# Designing an antibody Fv against a putative anti-sigma B factor antagonist

The target is a putative anti-sigma B factor antagonist from Pseudoalteromonas.

Target sequence (residues cited without a prefix): MTQLNFEQGAPDEFVLSGELSHETVAAIEFSKKFKLNDVNRIIFDLSAISRVDTAGLAWLIHTLSELQQQEIHLTLRNVPEQLQKLMQLVQVSQLFE

Starting Fv (heavy chain H:, light chain L:, each numbered sequentially): VH: QVQLVQSGAEVKKPGSSVKVSCKASGGSFSFNEFSWVRQAPGQGLEWMGWIDPYDGETNYAQKFQGRVIITADESSNTAYMELNSLKSEDTAVYYCAKRVGLFLFSGSNIELDYGAIWGQGTMVTVSS VL: DIVLTQTPLSLPVSLGDQASISCRSSQSLLSPNGRNNLHWYLQKPGQSPKLLIYKASNRVSGVPDRFSGSGSGTDFTLKISRVEAEDLGVYFCSQDRVYSPWTFGAGTKLELK

Backbone model:
Amino acid sequence: MTQLNFEQGAPDEFVLSGELSHETVAAIEFSKKFKLNDVNRIIFDLSAISRVDTAGLAWLIHTLSELQQQEIHLTLRNVPEQLQKLMQLVQVSQLFE
Amino acid sequence: QVQLVQSGAEVKKPGSSVKVSCKASGGSFSFNEFSWVRQAPGQGLEWMGWIDPYDGETNYAQKFQGRVIITADESSNTAYMELNSLKSEDTAVYYCAKRVGLFLFSGSNIELDYGAIWGQGTMVTVSS
Amino acid sequence: DIVLTQTPLSLPVSLGDQASISCRSSQSLLSPNGRNNLHWYLQKPGQSPKLLIYKASNRVSGVPDRFSGSGSGTDFTLKISRVEAEDLGVYFCSQDRVYSPWTFGAGTKLELK
């Protein structure tokens, strides 16, 4: 089933499951789905994510933007290898010479 | 990695307008805002405004309100800055800067943050 | 607007010297999440600014460990433990606190004696 689901454990911890992809992320505004009062940091646990693509990564970066407007920091836990590789490909690096 | 390439240098007369382009490559254009920042010769950096290409929302520095128009074209991955009613004091290098994600890796955990990357700059000279 | 005051404005050095640059903010840059919205850029001659340090103390990938940032709230410092020729240029601090215009320090020119 092509979905992205959020399960909130603690007020600042969410387990994401399903797919983090162009098929699932287009209509999701995380900060609008959940009340985020009284938290300064949120954890996304990605251990149950089965597939990722570049649209999923772009969505995570957009979600960080939304959260930082509320002065909330975002930490990812248990990041799938495929997503780590995508992040490394786009990571800013300064060639210092 | 995301790269920003700006249009070439321009020489303009007072009272005219200039439109500088900034093409993004190597990443998603539609997320993370673009800012325009200028640097007059021998001077510091002066933020002009930003656009969020996701929804087209803009915010302009008070000094430039009414003279600057910032736009984005998703189909060409290009942001634009237009400055109207040019004066000699508008002579500067104009930079675009894009907010980008920064990733701090710690095993399978990642801290997400922002940085900015900058285009190469566009010299705009306003003289009679 | 949040004003960033850098000192010194000019820093003449010999290669191998330690360099220290101060940035003071007119308002606290410490957010409730415990992170400081203060960043350091280097603009080498003829180049655009490049991010070195974000959130006061975090080096961007590829930035040598001779660069370190410190401070919190209103007072911040950038240190270079041993200046090399590639470090010459103008250093800017910058802040991007929510609900404020993006602003920059006036810059510190690191140059040879």
């Amino acid at each position: 089933m092509t979905q992205l689901n959020f399960e909130q454990g603690a007020p600042d911890e969410f387990v994401l499951s399903g797919e983090l992809s162009h098929e699932t992320v287009a209509a999701i505004e995380f900060s609008k789905k959940f009340k985020l009062n009284d938290v300064n940091r949120i954890i996304f646990d990605l251990s149950a994510i089965s597939r990722v693509d570049t649209a999923g990564l772009a969505w995570l970066i957009h979600t960080l933007s939304e959260l930082q407007q509320q002065e909330i920091h975002l930490t990812l836990r248990n990041v799938p290898e495929q997503l780590q590789k995508l992040m490394q490909l786009v990571q800013v690096s300064q060639l210092f010479e | 990695q995301v790269q920003l390439v700006q249009s070439g240098a321009e020489v303009k007369k007072p009272g005219s307008s200039v439109k500088v382009s900034c093409k993004a490559s190597g990443g998603s254009f539609s997320f993370n805002e673009f800012s325009w920042v200028r640097q007059a010769p021998g001077q510091g950096l002066e933020w002009m405004g930003w656009i969020d290409p996701y929804d087209g929302e803009t915010n302009y520095a008070q000094k430039f309100q009414g003279r600057v128009i910032i736009t984005a074209d998703e189909s060409s991955n290009t942001a634009y800055m237009e400055l109207n009613s040019l004066k000699s004091e508008d002579t500067a290098v104009y930079y675009c800067a894009k907010r980008v994600g920064l990733f701090l890796f710690s095993g399978s955990n990642i801290e997400l943050d922002y940085g900015a990357i900058w285009g190469q700059g566009t010299m705009v000279t306003v003289s009679s | 607007d949040i004003v960033l005051t850098q000192t010194p404005l000019s820093l003449p050095v010999s290669l191998g010297d330690q360099a220290s640059i101060s940035c003071r903010s007119s308002q606290s840059l410490l957010s409730p999440n415990g992170r400081n919205n203060l960043h350091w850029y280097l603009q080498k001659p003829g180049q655009s600014p490049k991010l070195l340090i974000y959130k006061a103390s975090n080096r961007v990938s590829g930035v040598p460990d001779r660069f370190s940032g410190s401070g919190s709230g209103t007072d911040f410092t950038l240190k270079i433990s041993r200046v090399e020729a590639e470090d010459l240029g103008v250093y800017f601090c910058s802040q991007d606190r929510v609900y404020s215009p993006w602003t920059f320090g006036a810059g510190t020119k690191l140059e040879l004696k």

All structures and binding effects described here come from prediction rather than measurement.

Step 1. H:Val100→Trp, H:Phe105→Thr and H:Leu112→Val, all in CDR-H3, are flagged for a large predicted loss of affinity. The pose shifts, and position 100 moves from Val92 to Gln68 and Gln69. The small threonine gives up the phenylalanine's packing on Met87 and Gln88. H:Val112 touches Ile61, whereas leucine lay against Leu64 and Leu76 and made a backbone hydrogen bond with Leu74. Any of these changes could contribute, and the starting design remains the current lead.

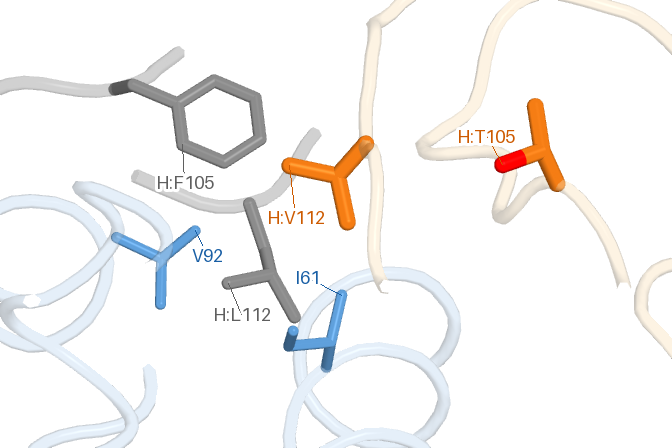
H:Leu112→Val and H:Phe105→Thr near Ile61 and Val92, with the old binder laid onto the new pose; old side chains are gray, new ones orange and target residues blue. In every panel, a dashed line is a polar contact in that particular model; the discussion ignores those that don't recur across predictions.

Step 2. L:Val60→Leu, in CDR-L2, probably impairs binding. Valine rests on Val92 and Gln94, while the longer leucine meets Leu95 instead. The heavy chain's N-terminus gains contacts nearby, but H:Val100 and H:Leu102 lose Val92, and H:Phe103 loses Val90. The cost may lie in this rearranged hydrophobic packing. Valine stays.

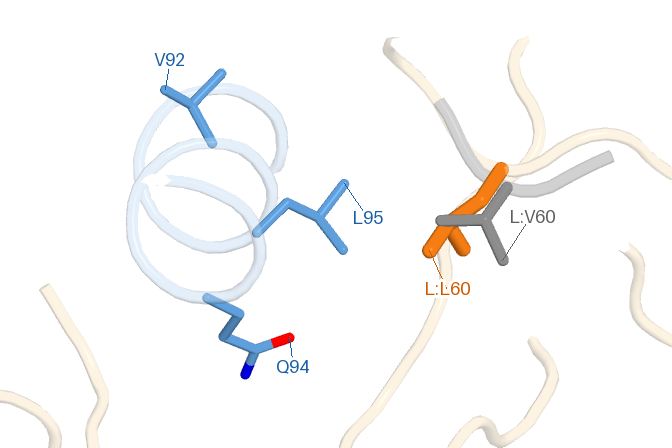
L:Val60→Leu with Val92, Gln94 and Leu95.

Step 3. With H:Phe103→Met, H:Ile110→Asn and L:Arg35→Gly, predicted binding deteriorates sharply relative to the current lead. No reliable complex emerges, so only the original contacts can be read. H:Phe103 spans two helices, touching Leu57, Ile61, Met87, Val90 and Gln91. H:Ile110 lies against Val79 and Met87, a nonpolar setting that would seem ill-suited to asparagine. In CDR-L1, glycine removes the side chain that leaned on His73. All three mutations are dropped.

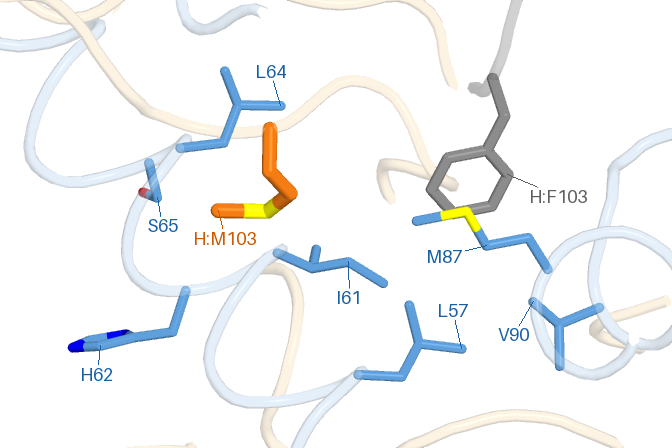
H:Phe103→Met, laid onto the earlier design's pose, near Leu57, Ile61, Met87 and Val90.

Step 4. H:Glu111→Tyr is likely a major setback, and it leaves the binding mode uncertain. The glutamate hydrogen-bonds to His73 and Thr75 on the target strand, while its neighbours H:Ile110 and H:Leu112 pair with that strand's backbone. A bulky ring probably cannot reproduce the reach and geometry of the carboxylate. Glutamate is retained.

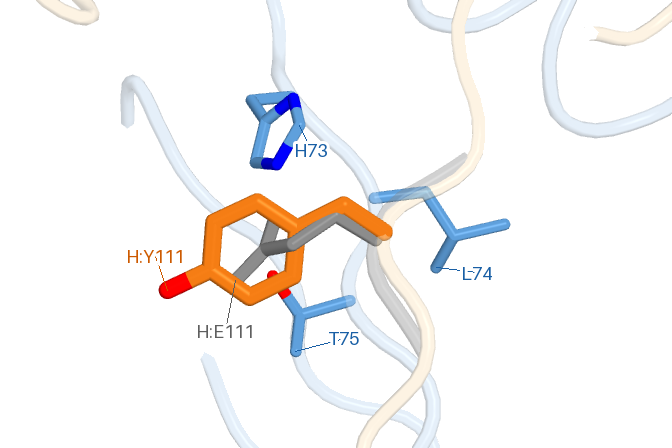
H:Glu111→Tyr beside His73, Leu74 and Thr75.

Step 5. After L:Ser61→Ala, modelled binding moves steeply downward, with no dependable pose. This CDR-L2 serine sits against Ser93 and hydrogen-bonds through its backbone to Ser93 and Gln94. Alanine could in principle make the same bonds, so the contacts do not explain so large an effect. The mutation is discarded.

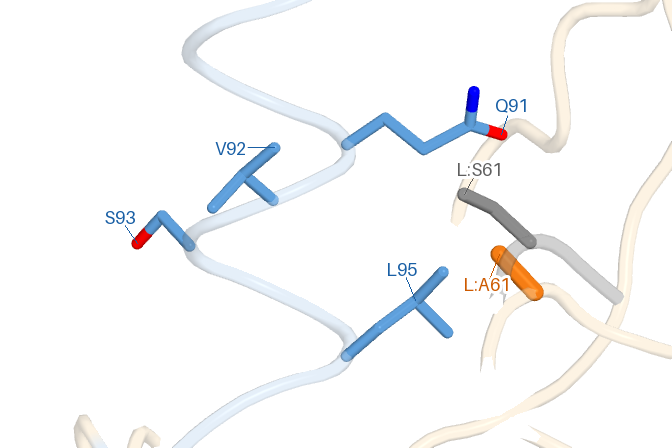
L:Ser61→Ala near Gln91, Val92, Ser93 and Leu95.

Step 6. H:Gly101→Pro is predicted to benefit binding. Glycine only grazes Ile61, Gln91 and Val92, whereas the proline ring settles against Ile61 and Gln94. Proline also restricts the backbone, which may help hold CDR-H3 in its bound shape. Around it, H:Val100 trades Val92 for Gln94, H:Leu102 leaves Val92, and H:Phe103 leaves Leu57. This variant becomes the current lead.

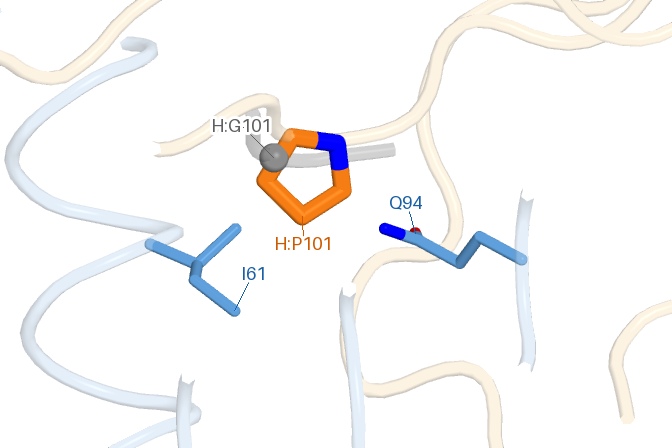
H:Gly101→Pro with Ile61 and Gln94.

Step 7. H:Pro101→Thr, H:Phe103→Gln and H:Leu112→Phe together signal a large predicted drop in affinity. In a shifted pose, threonine keeps Ile61 but not Gln94, and glutamine keeps Met87 and Gln91 but not the nonpolar Ile61 and Val90. H:Phe112 reaches Met87 but loses Leu74, including the backbone bond. H:Phe31 moves onto Leu57, Ile61 and Val90, apparently without making up the deficit. The current lead stands.

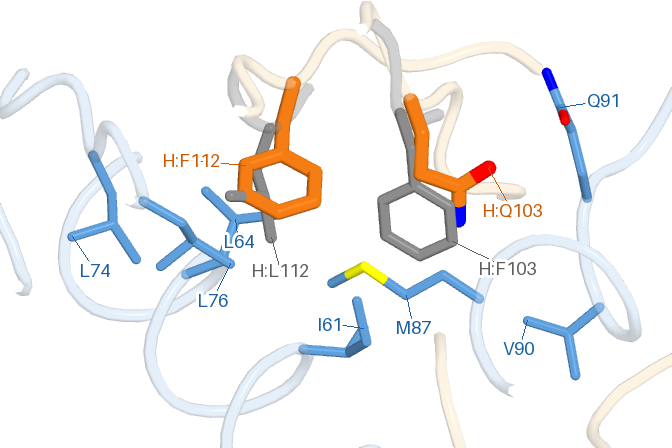
H:Leu112→Phe and H:Phe103→Gln among Ile61, Leu64, Leu74, Leu76, Met87 and Val90.

Step 8. H:Phe103→Leu, H:Glu111→Asp and H:Ile117→Ser probably weaken binding severely, and the Fv cannot be placed with confidence. Leucine offers the helices less surface than phenylalanine, and the shorter aspartate may fall short of His73 and Thr75. H:Ile117 only brushes Gln94, so it has little direct contact to lose. The effects cannot be separated here, and none of the mutations is kept.

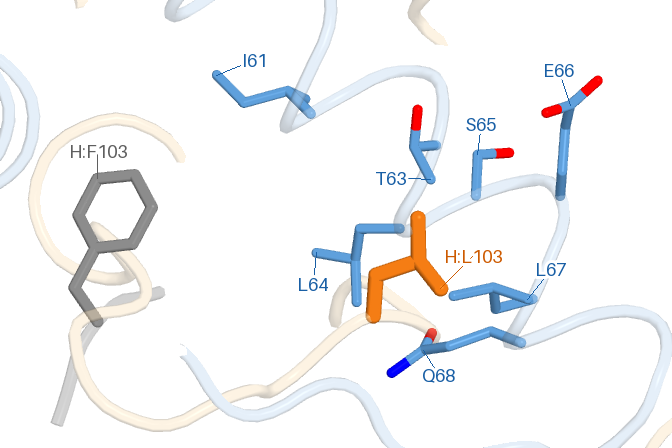
H:Phe103→Leu, laid onto the earlier design's pose, near Ile61, Leu64, Ser65 and Gln68.

Step 9. With L:Val60→Leu, now on the H:Pro101 background, predicted binding is essentially unchanged. Valine already touches Leu95 in this design, and leucine does likewise. H:Leu112 gains a hydrogen bond to His73, while H:Tyr114 loses one to the Ile61 backbone. The contrast with step 2 suggests that a mutation's cost depends on the packing already in place. Valine stays.

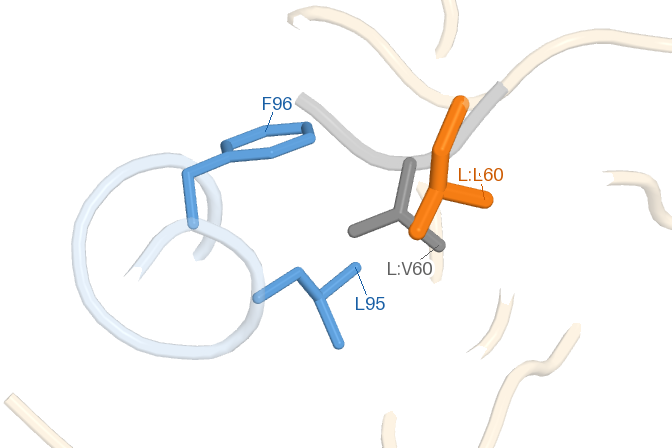
L:Val60→Leu beside Leu95 and Phe96.

Step 10. The combination of H:Phe29→Leu, H:Glu111→Asn and L:Pro32→Lys is likely a setback for binding. Position 29, in CDR-H1, has no lasting target contact in either form. Asparagine keeps a hydrogen bond to Thr75 but loses the one to His73. The CDR-L1 lysine keeps proline's contact with Glu71, adds a backbone hydrogen bond to it, and reaches Asn40. These gains seem outweighed by losses in CDR-H3, where H:Phe105 also leaves Met87. The set is not adopted.

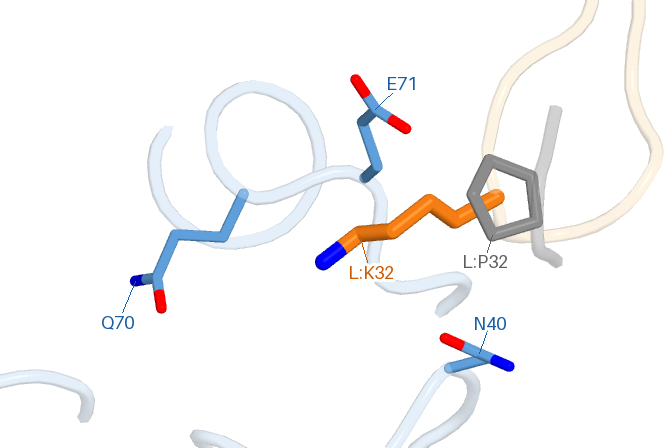
L:Pro32→Lys with Asn40, Gln70 and Glu71.

Step 11. H:Asp113→Asn sends computed binding far below that of the current lead. Aspartate hydrogen-bonds to the helical Gln68, but the similarly sized, neutral asparagine holds no contact. Further along the loop, H:Ser108 loses its packing on Asn78 and H:Asn109 its bond to that residue's backbone. The carboxylate may therefore help position the whole segment. Aspartate is retained.

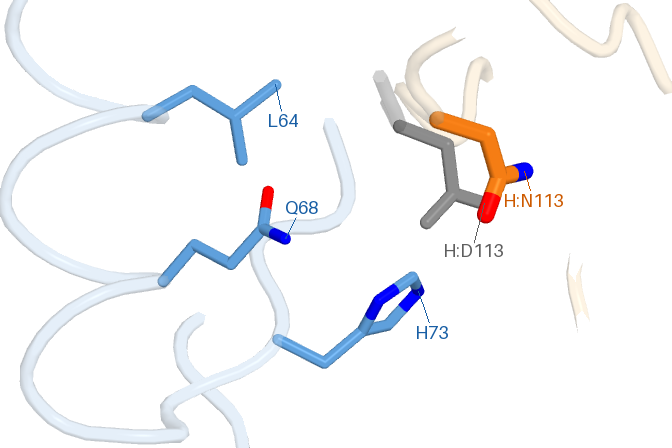
H:Asp113→Asn near Leu64, Gln68 and His73.

Step 12. H:Val100→Thr, H:Asn109→Gly and L:Asn33→Lys are predicted to harm binding greatly, and yield no trustworthy pose. In the current lead, H:Val100 touches Gln94, and H:Asn109 lies on Arg77 while bonding to the Asn78 backbone. L:Asn33 fits among Asn40, Glu71 and His73 and bonds to the Glu71 backbone. Removing these compact amides plausibly loosens both ends of the target strand, though no single mutation can be blamed. All are discarded.

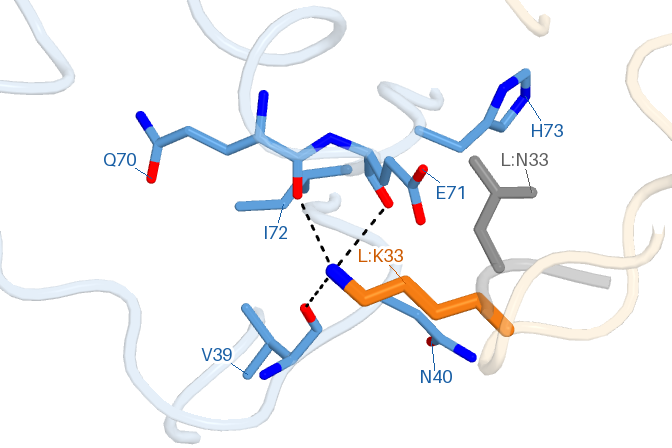
L:Asn33→Lys among Asn40, Glu71, Ile72 and His73.

Step 13. H:Pro101→Gly, H:Phe103→Pro and H:Ser108→Asp point to a large predicted loss of affinity, with the pose unresolved. Glycine reverses step 6. Proline at 103 removes both the aromatic ring and the backbone NH, which may be needed for the hydrogen bond to Gln91. Aspartate brings a charge to where serine pairs with the backbone of Asn78 and Val79. The current lead is unchanged.

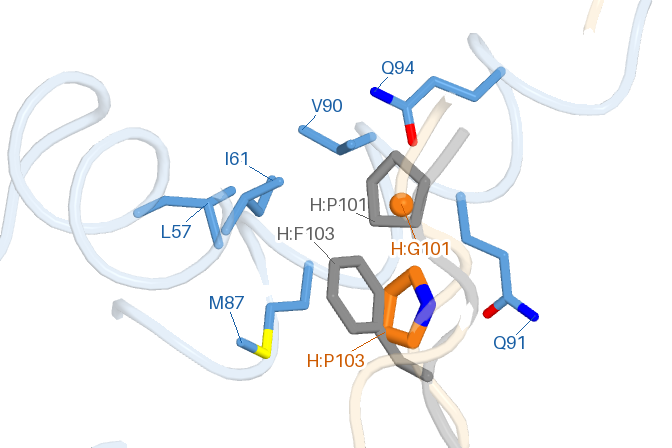
H:Phe103→Pro and H:Pro101→Gly near Ile61, Met87, Val90, Gln91 and Gln94.

Step 14. H:Pro101→Phe probably impairs binding severely, and no convincing complex forms. Phenylalanine lacks proline's backbone constraint and may be too large for the space beside Ile61 and Gln94. Since the starting design holds a pose with flexible glycine here, bulk is the likelier problem. Proline stays.

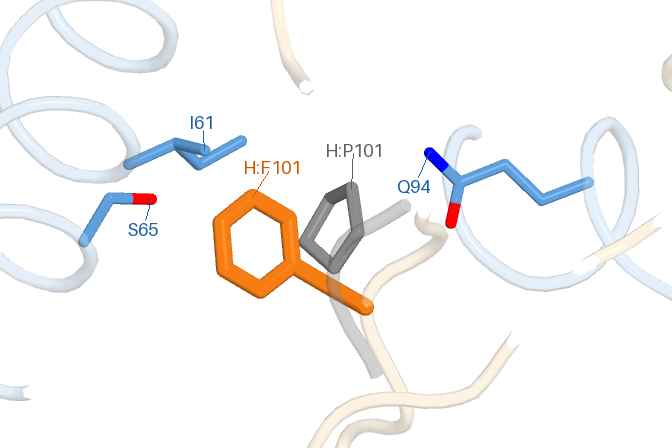
H:Pro101→Phe with Ile61, Ser65 and Gln94.

Step 15. With H:Leu112→Arg, predicted binding deteriorates greatly and the pose becomes unreliable. The leucine nestles among Leu64, Leu74 and Leu76, between helix and strand. Burying a long, charged side chain there would be costly. Valine and phenylalanine also fare poorly, though only in combinations, so shape may matter as well as hydrophobicity. Leucine is retained.

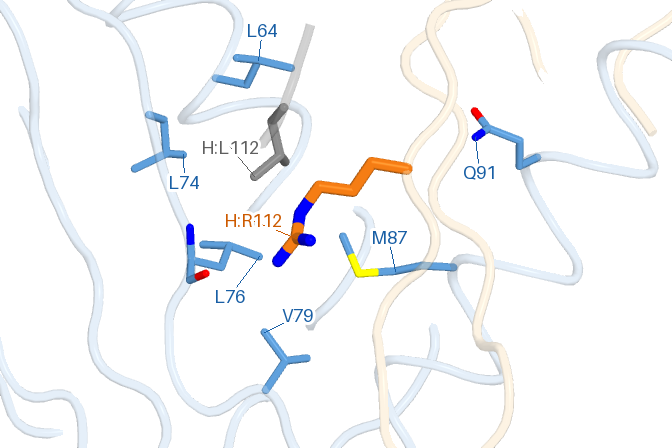
H:Leu112→Arg, laid onto the earlier design's pose, near Leu64, Leu74, Leu76 and Met87.

Step 16. H:Phe103→Leu, this time alone, is likely a major setback for binding. Leucine still touches Met87 and Gln91, but loses Ile61, Val90 and the backbone bond to Gln91. H:Leu112 also loses its backbone pairing with Leu74. Hydrophobicity alone seems insufficient: the broad ring appears necessary to bridge the two helices. This mutation could by itself account for step 8, and it is dropped.

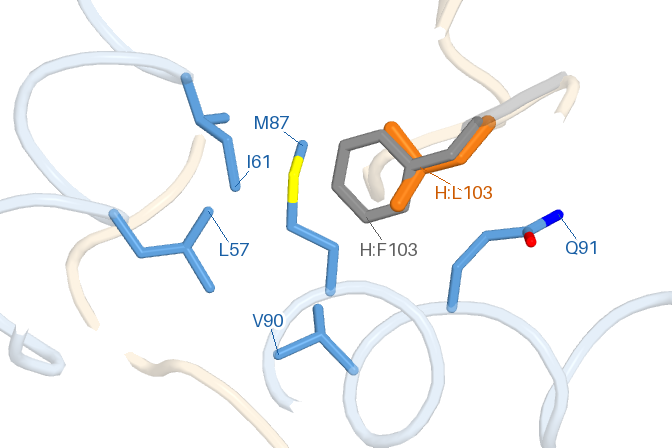
H:Phe103→Leu among Leu57, Ile61, Met87, Val90 and Gln91.

Step 17. After H:Phe29→Trp, H:Glu111→Gly and L:Val60→Thr, modelled binding falls steeply. Tryptophan, like the phenylalanine before it, stays clear of the target. Glycine forfeits His73 and Thr75, and threonine loses Leu95. The backbone bond between H:Leu112 and Leu74 also disappears, consistent with the glutamate helping to secure the strand pairing. None of these mutations is carried forward.

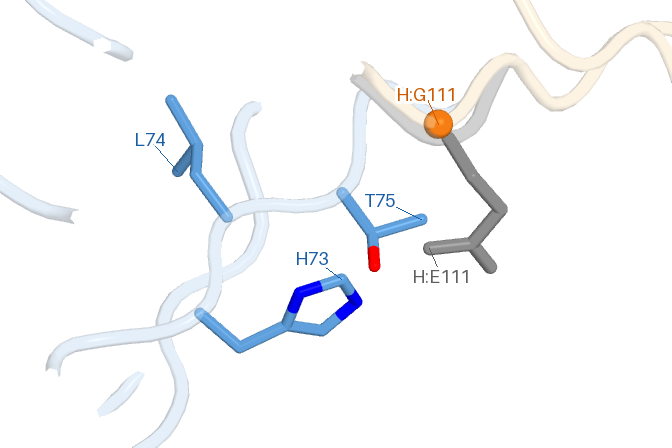
H:Glu111→Gly beside His73, Leu74 and Thr75.

Step 18. H:Tyr54→Lys, H:Arg99→Leu and H:Ser108→Asn are predicted to benefit binding greatly. Position 54, in CDR-H2, makes no steady contact before or after, and leucine at the base of CDR-H3 gives up arginine's hydrogen bond to Gln68. Asparagine preserves the backbone pairing with Asn78 and Val79, and its longer amide side chain adds a hydrogen bond to Gln84. CDR-H1 also engages further, with H:Phe29 reaching Ala58 and H:Phe31 reaching Ile61 and Leu64, while H:Val100 and H:Pro101 release Gln94. The new bond and helix packing may both contribute, but no mutation can be credited alone. All three are kept.

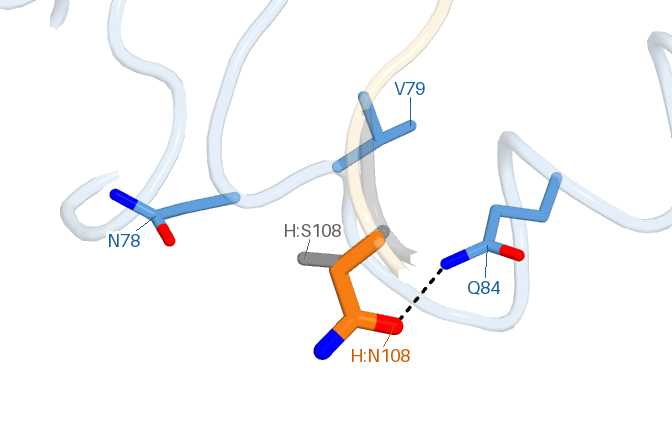
H:Ser108→Asn with Asn78, Val79 and Gln84.

The best design overall carries H:Tyr54→Lys, H:Arg99→Leu, H:Gly101→Pro and H:Ser108→Asn. It has a confidently modelled interface and is predicted to bind far better than the starting Fv.

Final sequence: VH: QVQLVQSGAEVKKPGSSVKVSCKASGGSFSFNEFSWVRQAPGQGLEWMGWIDPKDGETNYAQKFQGRVIITADESSNTAYMELNSLKSEDTAVYYCAKLVPLFLFSGNNIELDYGAIWGQGTMVTVSS VL: DIVLTQTPLSLPVSLGDQASISCRSSQSLLSPNGRNNLHWYLQKPGQSPKLLIYKASNRVSGVPDRFSGSGSGTDFTLKISRVEAEDLGVYFCSQDRVYSPWTFGAGTKLELK

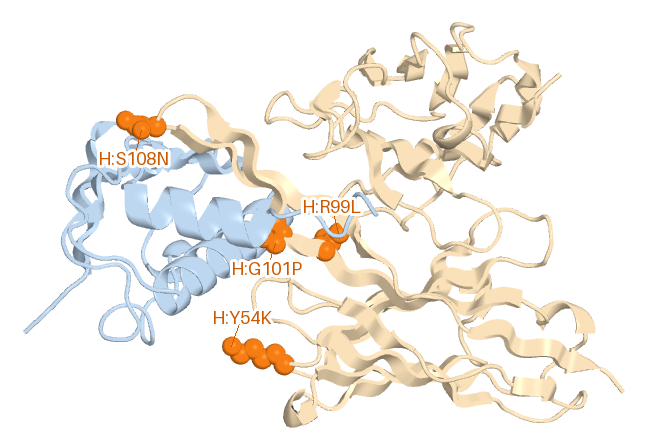
The whole final complex, with the target pale blue, the binder pale orange and side chains that differ from the start as orange spheres.

For this target, the predictions favor a CDR-H3 that pairs its backbone with Leu74 to Val79, using positions 108, 110 and 112. Along this segment, nonpolar and polar side chains face different surfaces. H:Ile110 covers Val79 and Met87, and H:Leu112 fits among Leu64, Leu74 and Leu76. The long, acidic H:Glu111 bonds to His73 and Thr75, while H:Asn108 and H:Asn109 reach Gln84 and the Asn78 backbone.

On the helices, the predictions favor aromatic rings: H:Phe103 on Met87 and Gln91, H:Phe105 on Met87 and Gln88, and H:Tyr114 on Gln68. In the final design, H:Phe29 and H:Phe31 cover the helical face around Ile61, alongside the compact, rigid H:Pro101. The light chain completes the rim, with L:Asn33 bonding to the Glu71 backbone and L:Arg97 forming a salt bridge to its side chain.

Single mutations argue against bulk at H:101, a smaller aliphatic residue at H:103, tyrosine at H:111 and positive charge at H:112. They also favor keeping H:Asp113 and L:Ser61, although neither holds a steady target contact in the final model. Above all, the predictions disfavor trading the strand pairing or its hydrophobic anchors for extra contacts at the periphery.